The target is a bacterial tail assembly chaperone.

Target sequence: MYIHLDTKEYPVTEVDIRERHPNTMFGMPFIPTEHYVPVEPSETPTYDAHTQKPIEIEPIEIEGVWRQQWAVVPLTAEELAELQRQREAEAAALVPKSCTRRQGRLALLAYGLLDDAESAIVAITDAAAKREAQIEYEADTWERSNPFLASLWTQLGGTPQSLDEAFALAVTL

Starting minibinder sequence: SHYTLVDLARALVRIVVEQGLDAAFLHFGLMKNLAKSKDPQERKELEELIAEVEKAMVKQAKEAAQ

Modelled complex:
Amino acid sequence: MYIHLDTKEYPVTEVDIRERHPNTMFGMPFIPTEHYVPVEPSETPTYDAHTQKPIEIEPIEIEGVWRQQWAVVPLTAEELAELQRQREAEAAALVPKSCTRRQGRLALLAYGLLDDAESAIVAITDAAAKREAQIEYEADTWERSNPFLASLWTQLGGTPQSLDEAFALAVTL
Amino acid sequence: SHYTLVDLARALVRIVVEQGLDAAFLHFGLMKNLAKSKDPQERKELEELIAEVEKAMVKQAKEAAQ
């Protein structure tokens, strides 16, 4: 990166300089005209990635050497919201996709809901719906994405989040 | 392996409290298990877990008010 000494334009790349001077032969190594000087890179400062970001600010000249400068600024509300969405997506990816029927029933027991879940199935009045519920409940594997399990869990007072927690428990059993 | 109700409840409390998850739904479940329990030792251990969860509920309520 270069700074233009007369205008203080920064950053100026080697590509920019070549495009501005198409009839100039620049050697190897690349040596710009006397109007441009290299800006020495500097390390990105330490910052709290949860609340802050580094931004580049105007370079400074010290003892004839131009150096890249940084400032640490707070994240904007939009940036904080995006960071939160990323954290939520990472957490969702860690939720188990399935458990065994035994594990699921042990998790229901831990919540005090095993008897309530089984009673809810027995109480279904539509014969076809009751039979489908029995098939899903008796399956060897319970899937987190199963709409029957989600519906039953909601009927028992649960939320999508607490169902994730129930699966997190179940897979440890 | 054989799990007791208290083993399962303790495992669930650990997950919910450590990850800062919905303690209110866990509390509801523990209260249902306590109401069904007839064993004095089981009841004592469930009451201790309920007290731990109630502390977590107070903490979550304070954080939600900020």

Every structure and binding outcome described here is computed rather than measured.

The first step, F25N, edits the binder's second helix, where Phe25 lies against Tyr111, Leu113, Trp153, Gly157, Gly158 and Ser162 of the target. The variant ranks lower than the starting design, which is retained. With Asn25 the binder cannot be placed reliably on the target. A short polar amide is probably a poor substitute for a ring in this largely aromatic and nonpolar site.

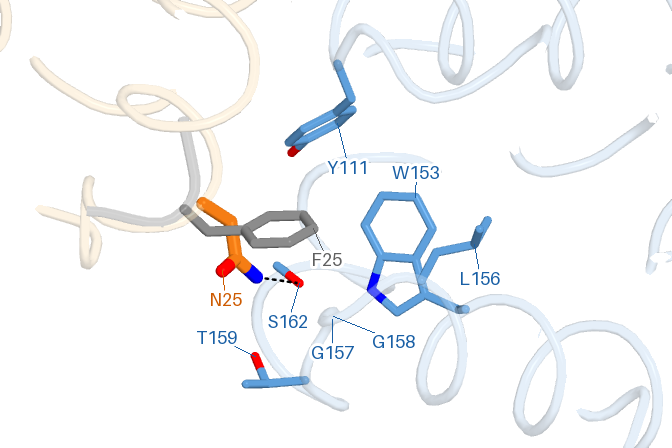
F25N beside target Tyr111, Trp153, Gly157, Gly158 and Ser162, with the old side chain in gray, the new one in orange and target residues in blue. Throughout, dashed lines are the polar contacts of just the one model drawn; only those that persist from model to model count as bonds in the text.

S1V changes the binder's N-terminal residue, which forms a backbone hydrogen bond to target Arg102. The edit is predicted to be neutral and is not kept. Val1 makes the same bond, as is reasonable for an interaction that does not use the serine hydroxyl.

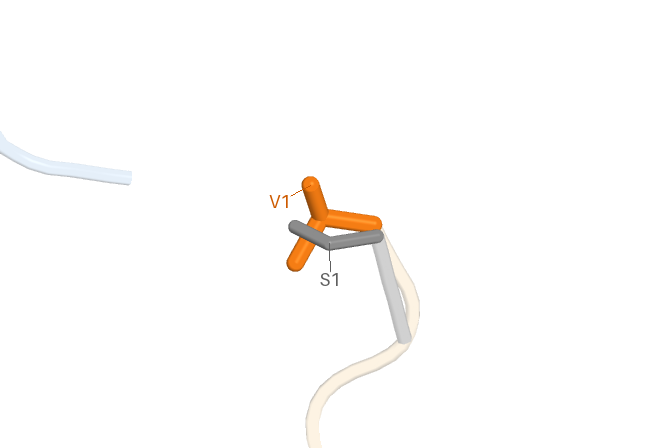
S1V, with no target residue near enough to be drawn.

S1D replaces the same serine, bonded to target Arg102, with an acidic residue. The rank is again essentially unchanged, and Ser1 stays. Asp1 only grazes the arginine and forms no salt bridge, suggesting that this terminal contact contributes little.

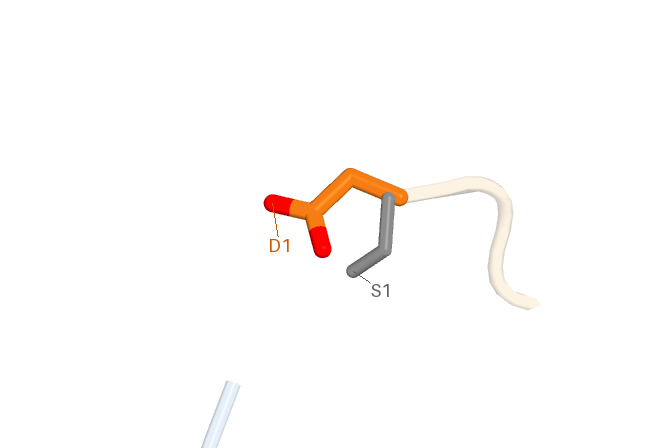
S1D, with no target residue within drawing range.

In the binder's first helix, L8F enlarges a leucine that nestles among target Leu106, Ala110 and Leu173. This edit is predicted to be strongly deleterious and is discarded. No dependable binding mode emerges. The hydrophobic recess probably fits leucine closely and lacks room for a rigid phenyl ring.

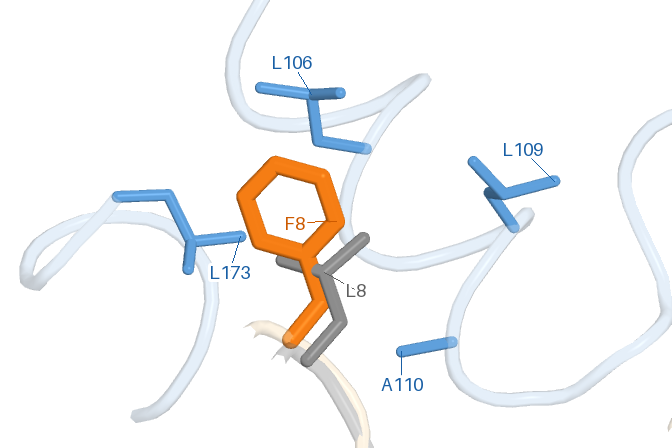
L8F among target Leu106, Leu109, Ala110 and Leu173.

I15G removes the side chain of binder Ile15, which rests on target Leu169 from farther along the first helix. The variant ranks level with the starting design and is not adopted. Gly15 has no consistent target contact. Elsewhere, binder Leu5 loses target Leu109, and binder Phe25 and Lys32 lose target Leu113, while binder Leu26 gains target Tyr111 and Lys32 hydrogen-bonds to the backbone of target Gly112. These shifts may offset one another, or the isoleucine may simply add little.

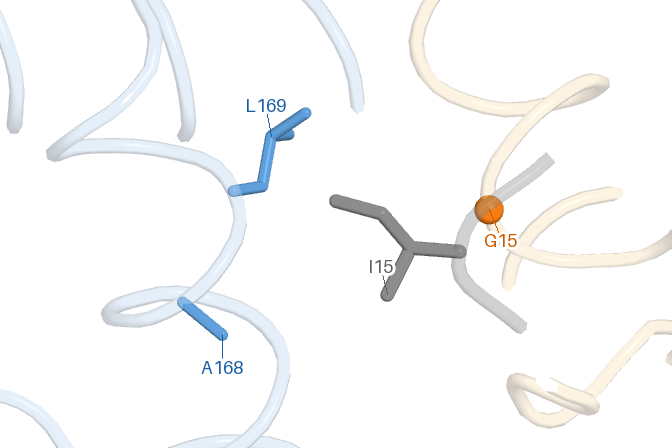
I15G next to target Ala168 and Leu169.

H27R alters a histidine in the binder's second helix that has no persistent contact with the target. No change in affinity is expected, and His27 remains. Arg27 also finds no steady partner, so the position appears to lie outside the interface.

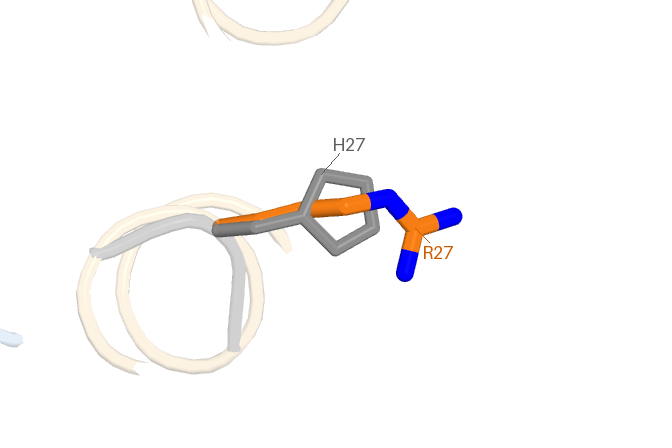
H27R, with no target residue close enough to appear.

I15L exchanges the binder isoleucine that meets target Leu169 for its isomer. The two designs are equivalent by the score, so the edit is set aside. Leu15 reaches target Ala168 as well as Leu169, but additional nonpolar contact here seems to bring no advantage.

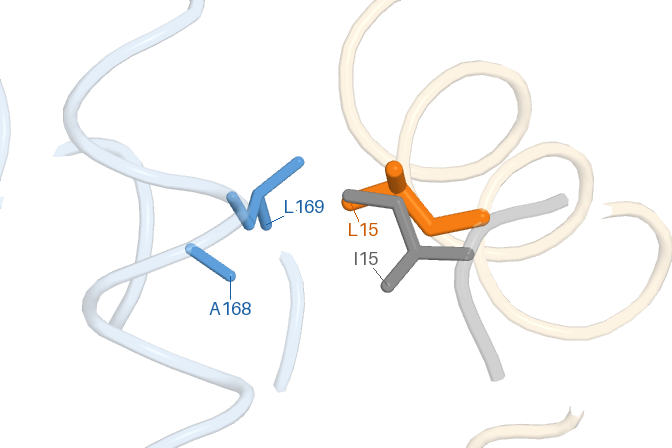
I15L beside target Ala168 and Leu169.

The next step, N33R, concerns a second-helix asparagine that hydrogen-bonds to the backbone of target Leu109 and Ala110. The modelled interface deteriorates sharply, and Asn33 is retained. The complex is too uncertain for new contacts to be assigned. This position sits close to the end of a target helix, where the long arginine side chain probably cannot be accommodated.

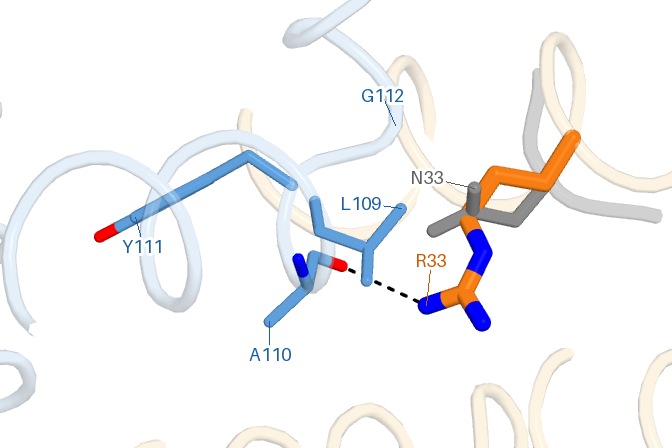
N33R with target Leu109, Ala110, Tyr111 and Gly112.

G29A adds a methyl group one turn earlier in the same binder helix, where Gly29 lightly brushes target Tyr111 and Gly112. The edit is expected to reduce affinity and is dropped. The prediction yields no trustworthy arrangement of the two chains. Although alanine generally favors helices, the absence of a side chain here may be what lets the binder approach closely.

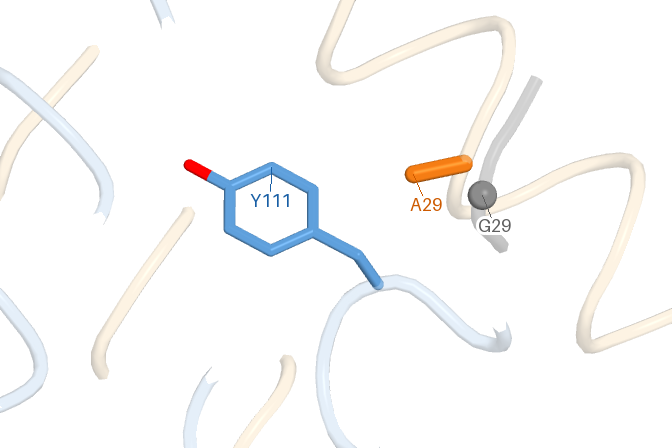
G29A near target Tyr111.

L21F lies in the loop between the binder's first two helices, where Leu21 leans on target Glu165. The variant ranks higher than the starting design and becomes the best design so far. Phe21 contacts both Glu165 and Ala168 of the target. A flat ring plausibly covers this helix surface, including the aliphatic part of the glutamate, better than leucine does.

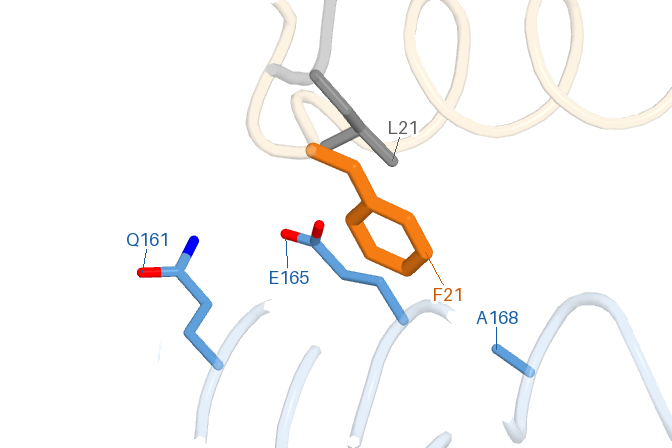
L21F alongside target Gln161, Glu165 and Ala168.

On the design carrying L21F, K32G removes a second-helix lysine that lies against target Leu113 and forms a salt bridge with target Asp116. The result is inferior by the score, and Lys32 stays. Gly32 makes no lasting contact with the target. Loss of the charge pair is a likely cause, although glycine may also destabilize the binder helix.

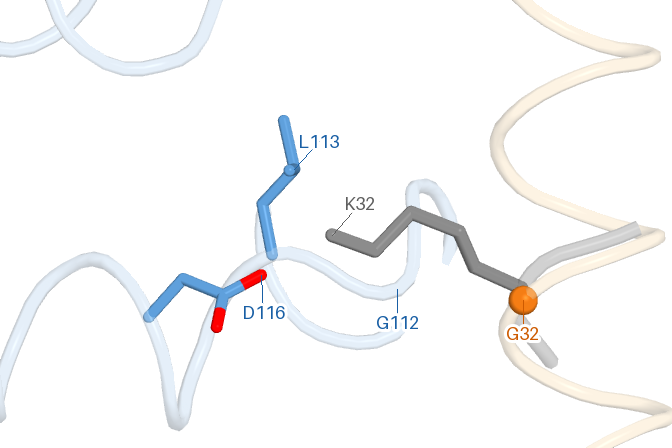
K32G opposite target Gly112, Leu113 and Asp116.

F21Y adds a hydroxyl to the binder ring that covers target Glu165 and Ala168. The predicted effect is neutral, and phenylalanine is carried forward. Tyr21 keeps the contact with Glu165 but not that with Ala168, which suggests that a ring against the glutamate matters more than reaching the alanine.

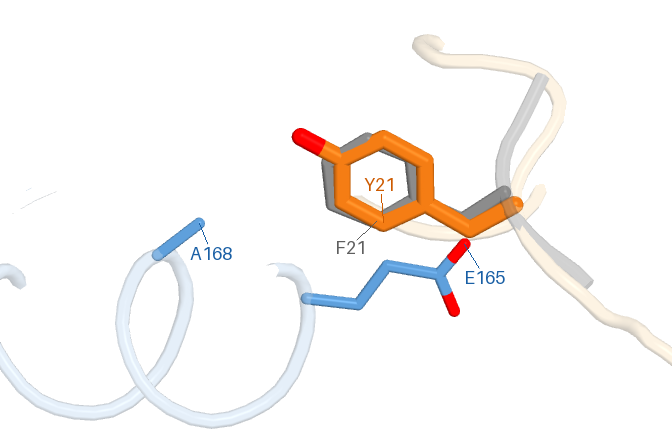
F21Y beside target Glu165 and Ala168.

F25T returns to binder Phe25, which in the best design so far is surrounded by target Tyr111, Trp153, Gly157, Gly158 and Ser162. The variant ranks far lower and is rejected. As with asparagine, no reliable bound structure is obtained. Both results point to a need for a large nonpolar side chain, and the β-branching of threonine may further disfavor the helix.

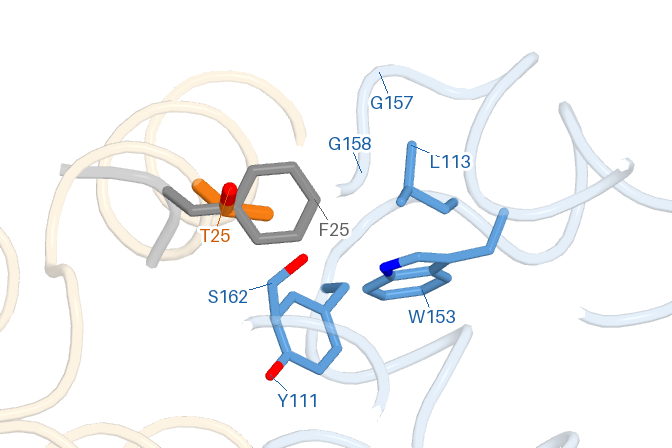
F25T among target Tyr111, Leu113, Trp153, Gly157, Gly158 and Ser162.

N33H puts an imidazole ring in place of the binder amide that bonds to the backbone of target Leu109 and Ala110. The edit is predicted to be deleterious and is not kept. His33 preserves both bonds, adds another to the backbone of target Gly112, and presses against Leu109 and Gly112. Binder Lys32 also gains a bond to the Gly112 backbone but leaves target Leu113. The added contacts do not account for the outcome; as suspected for arginine, the larger side chain may crowd the site.

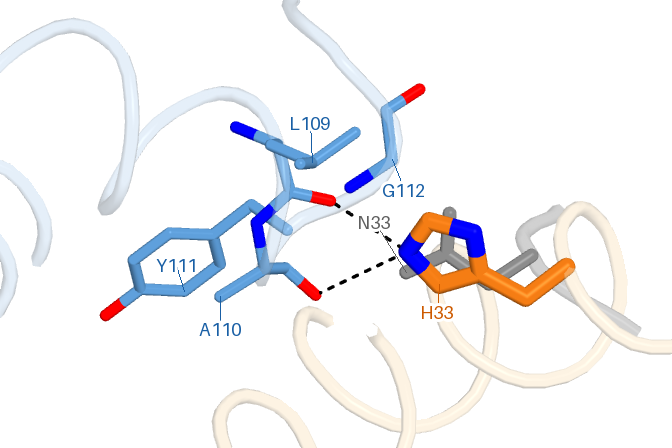
N33H next to target Leu109, Ala110, Tyr111 and Gly112.

I15K introduces a positive charge where binder Ile15 touches target Leu169. The edit is expected to enhance affinity substantially, and it joins L21F in the best design so far. Lys15 still rests on Leu169, while binder Lys32 loses its contact with target Leu113, so the contacts leave the large gain unexplained. One possibility is that lysine keeps some nonpolar packing through its methylene groups while its charged tip suits the solvent or the nearby acidic surface, although no salt bridge is modelled for it.

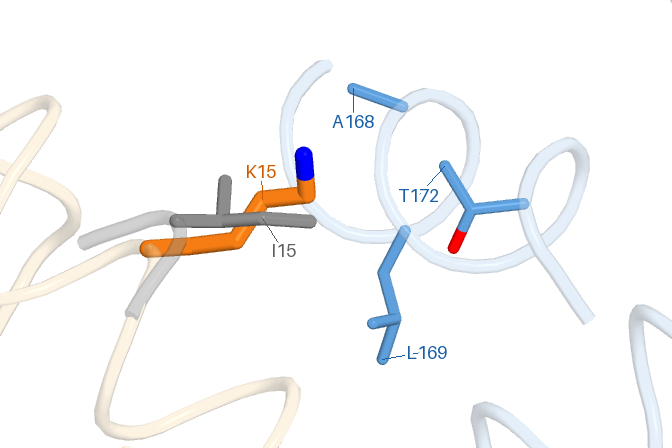
I15K with target Ala168, Leu169 and Thr172.

With both edits in place, L12I moves the branch point of a first-helix leucine that contacts target Ala110, Tyr111 and Leu169. The rank holds steady, and Leu12 is retained. Ile12 keeps Tyr111 and Leu169 but loses Ala110, while binder Leu26 comes into contact with Tyr111. The site apparently tolerates a change of shape when size and hydrophobicity are conserved.

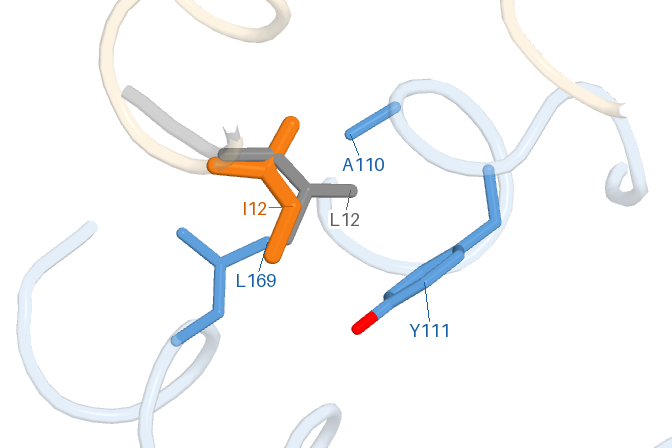
L12I among target Ala110, Tyr111 and Leu169.

L26A shortens a leucine in the binder's second helix that only skims target Ala110. The modelled interface improves, making this variant the best design so far. Ala26 has just a marginal contact with target Tyr111, so direct interactions offer no clear explanation. Removing bulk may allow neighboring binder residues to settle more comfortably against the target.

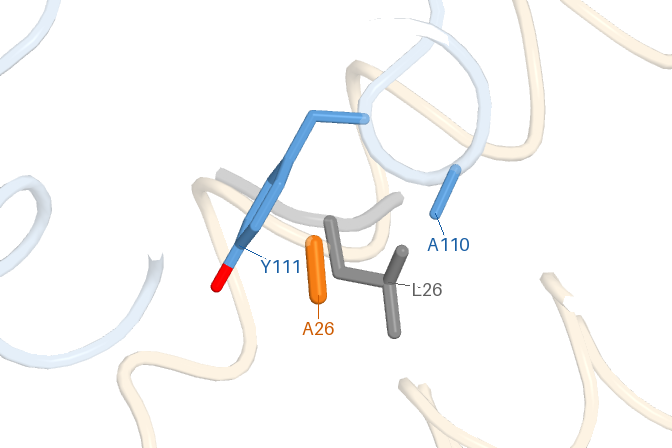
L26A near target Ala110 and Tyr111.

N33S, made on the design that now includes L26A, places a smaller polar residue where binder Asn33 bonds to the backbone of target Leu109 and Ala110. Affinity is expected to stay about the same, and the edit is not adopted. Ser33 lacks those bonds and makes only glancing contact with target Leu109 and Gly112. Taken with the arginine and histidine variants, this suggests that compact size matters more here than hydrogen bonding.

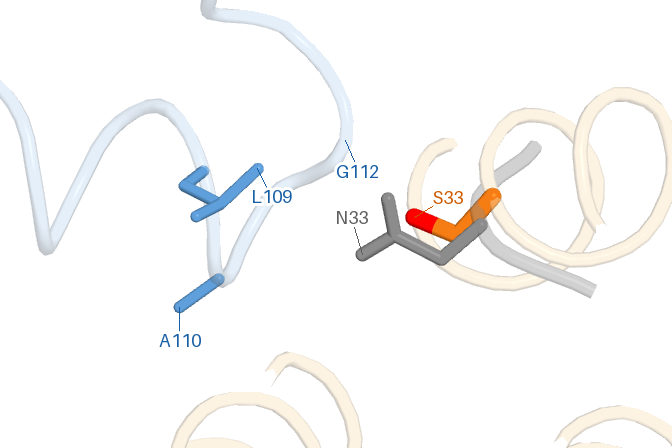
N33S beside target Leu109, Ala110 and Gly112.

Y3L edits the binder's N-terminal loop, where Tyr3 lies across target Leu106 and Leu173. The variant is comparable by the score, and Tyr3 remains. Leu3 contacts only Leu173, implying that neither the ring nor its reach to Leu106 is essential.

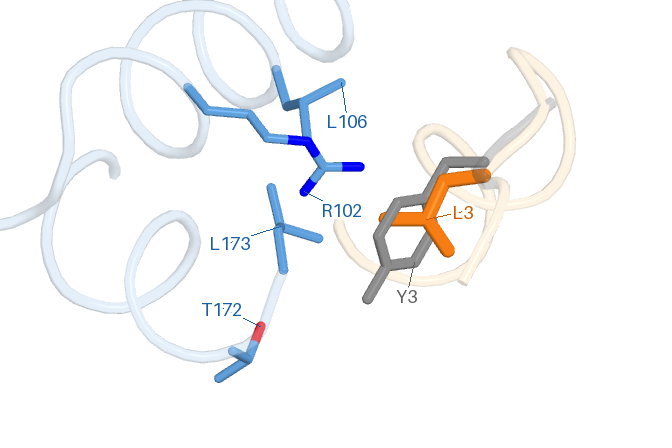
Y3L with target Arg102, Leu106, Thr172 and Leu173.

The best design overall carries I15K, L21F and L26A. It ranks far higher than the starting design, and its interface is predicted with confidence.

Final sequence: SHYTLVDLARALVRKVVEQGFDAAFAHFGLMKNLAKSKDPQERKELEELIAEVEKAMVKQAKEAAQ

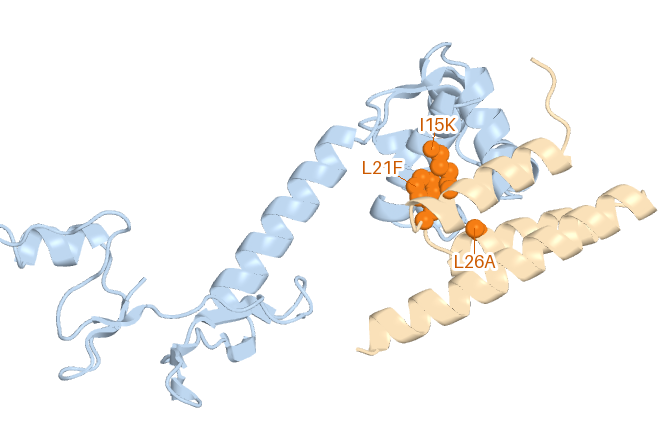
The whole final complex, with the target in pale blue, the binder in pale orange and the side chains that differ from the start as orange spheres.

Against this target, the predictions favor a closely fitted hydrophobic center with charged residues at its margins. Binder Phe25 occupies the site around target Tyr111 and Trp153, while Leu8 and a leucine or isoleucine at binder position 12 cover the patch formed by target Leu106, Leu109, Ala110, Tyr111, Leu169 and Leu173. Binder position 21 does best with an aromatic ring against target Glu165, position 15 with lysine rather than isoleucine, leucine or glycine, and position 26 with alanine rather than leucine. Binder Lys32 is worth keeping opposite target Asp116. Binder Lys36 similarly pairs with target Asp115, although no edit tests its contribution.

The predictions also favor little bulk where the binder's second helix passes target residues Leu109 to Gly112, with glycine at binder position 29 and asparagine or serine at 33. They disfavor larger residues at those two positions, small polar residues at 25, phenylalanine at 8 and glycine at 32. Binder positions 1, 3 and 27 tolerate the substitutions tried, with no predicted gain in affinity.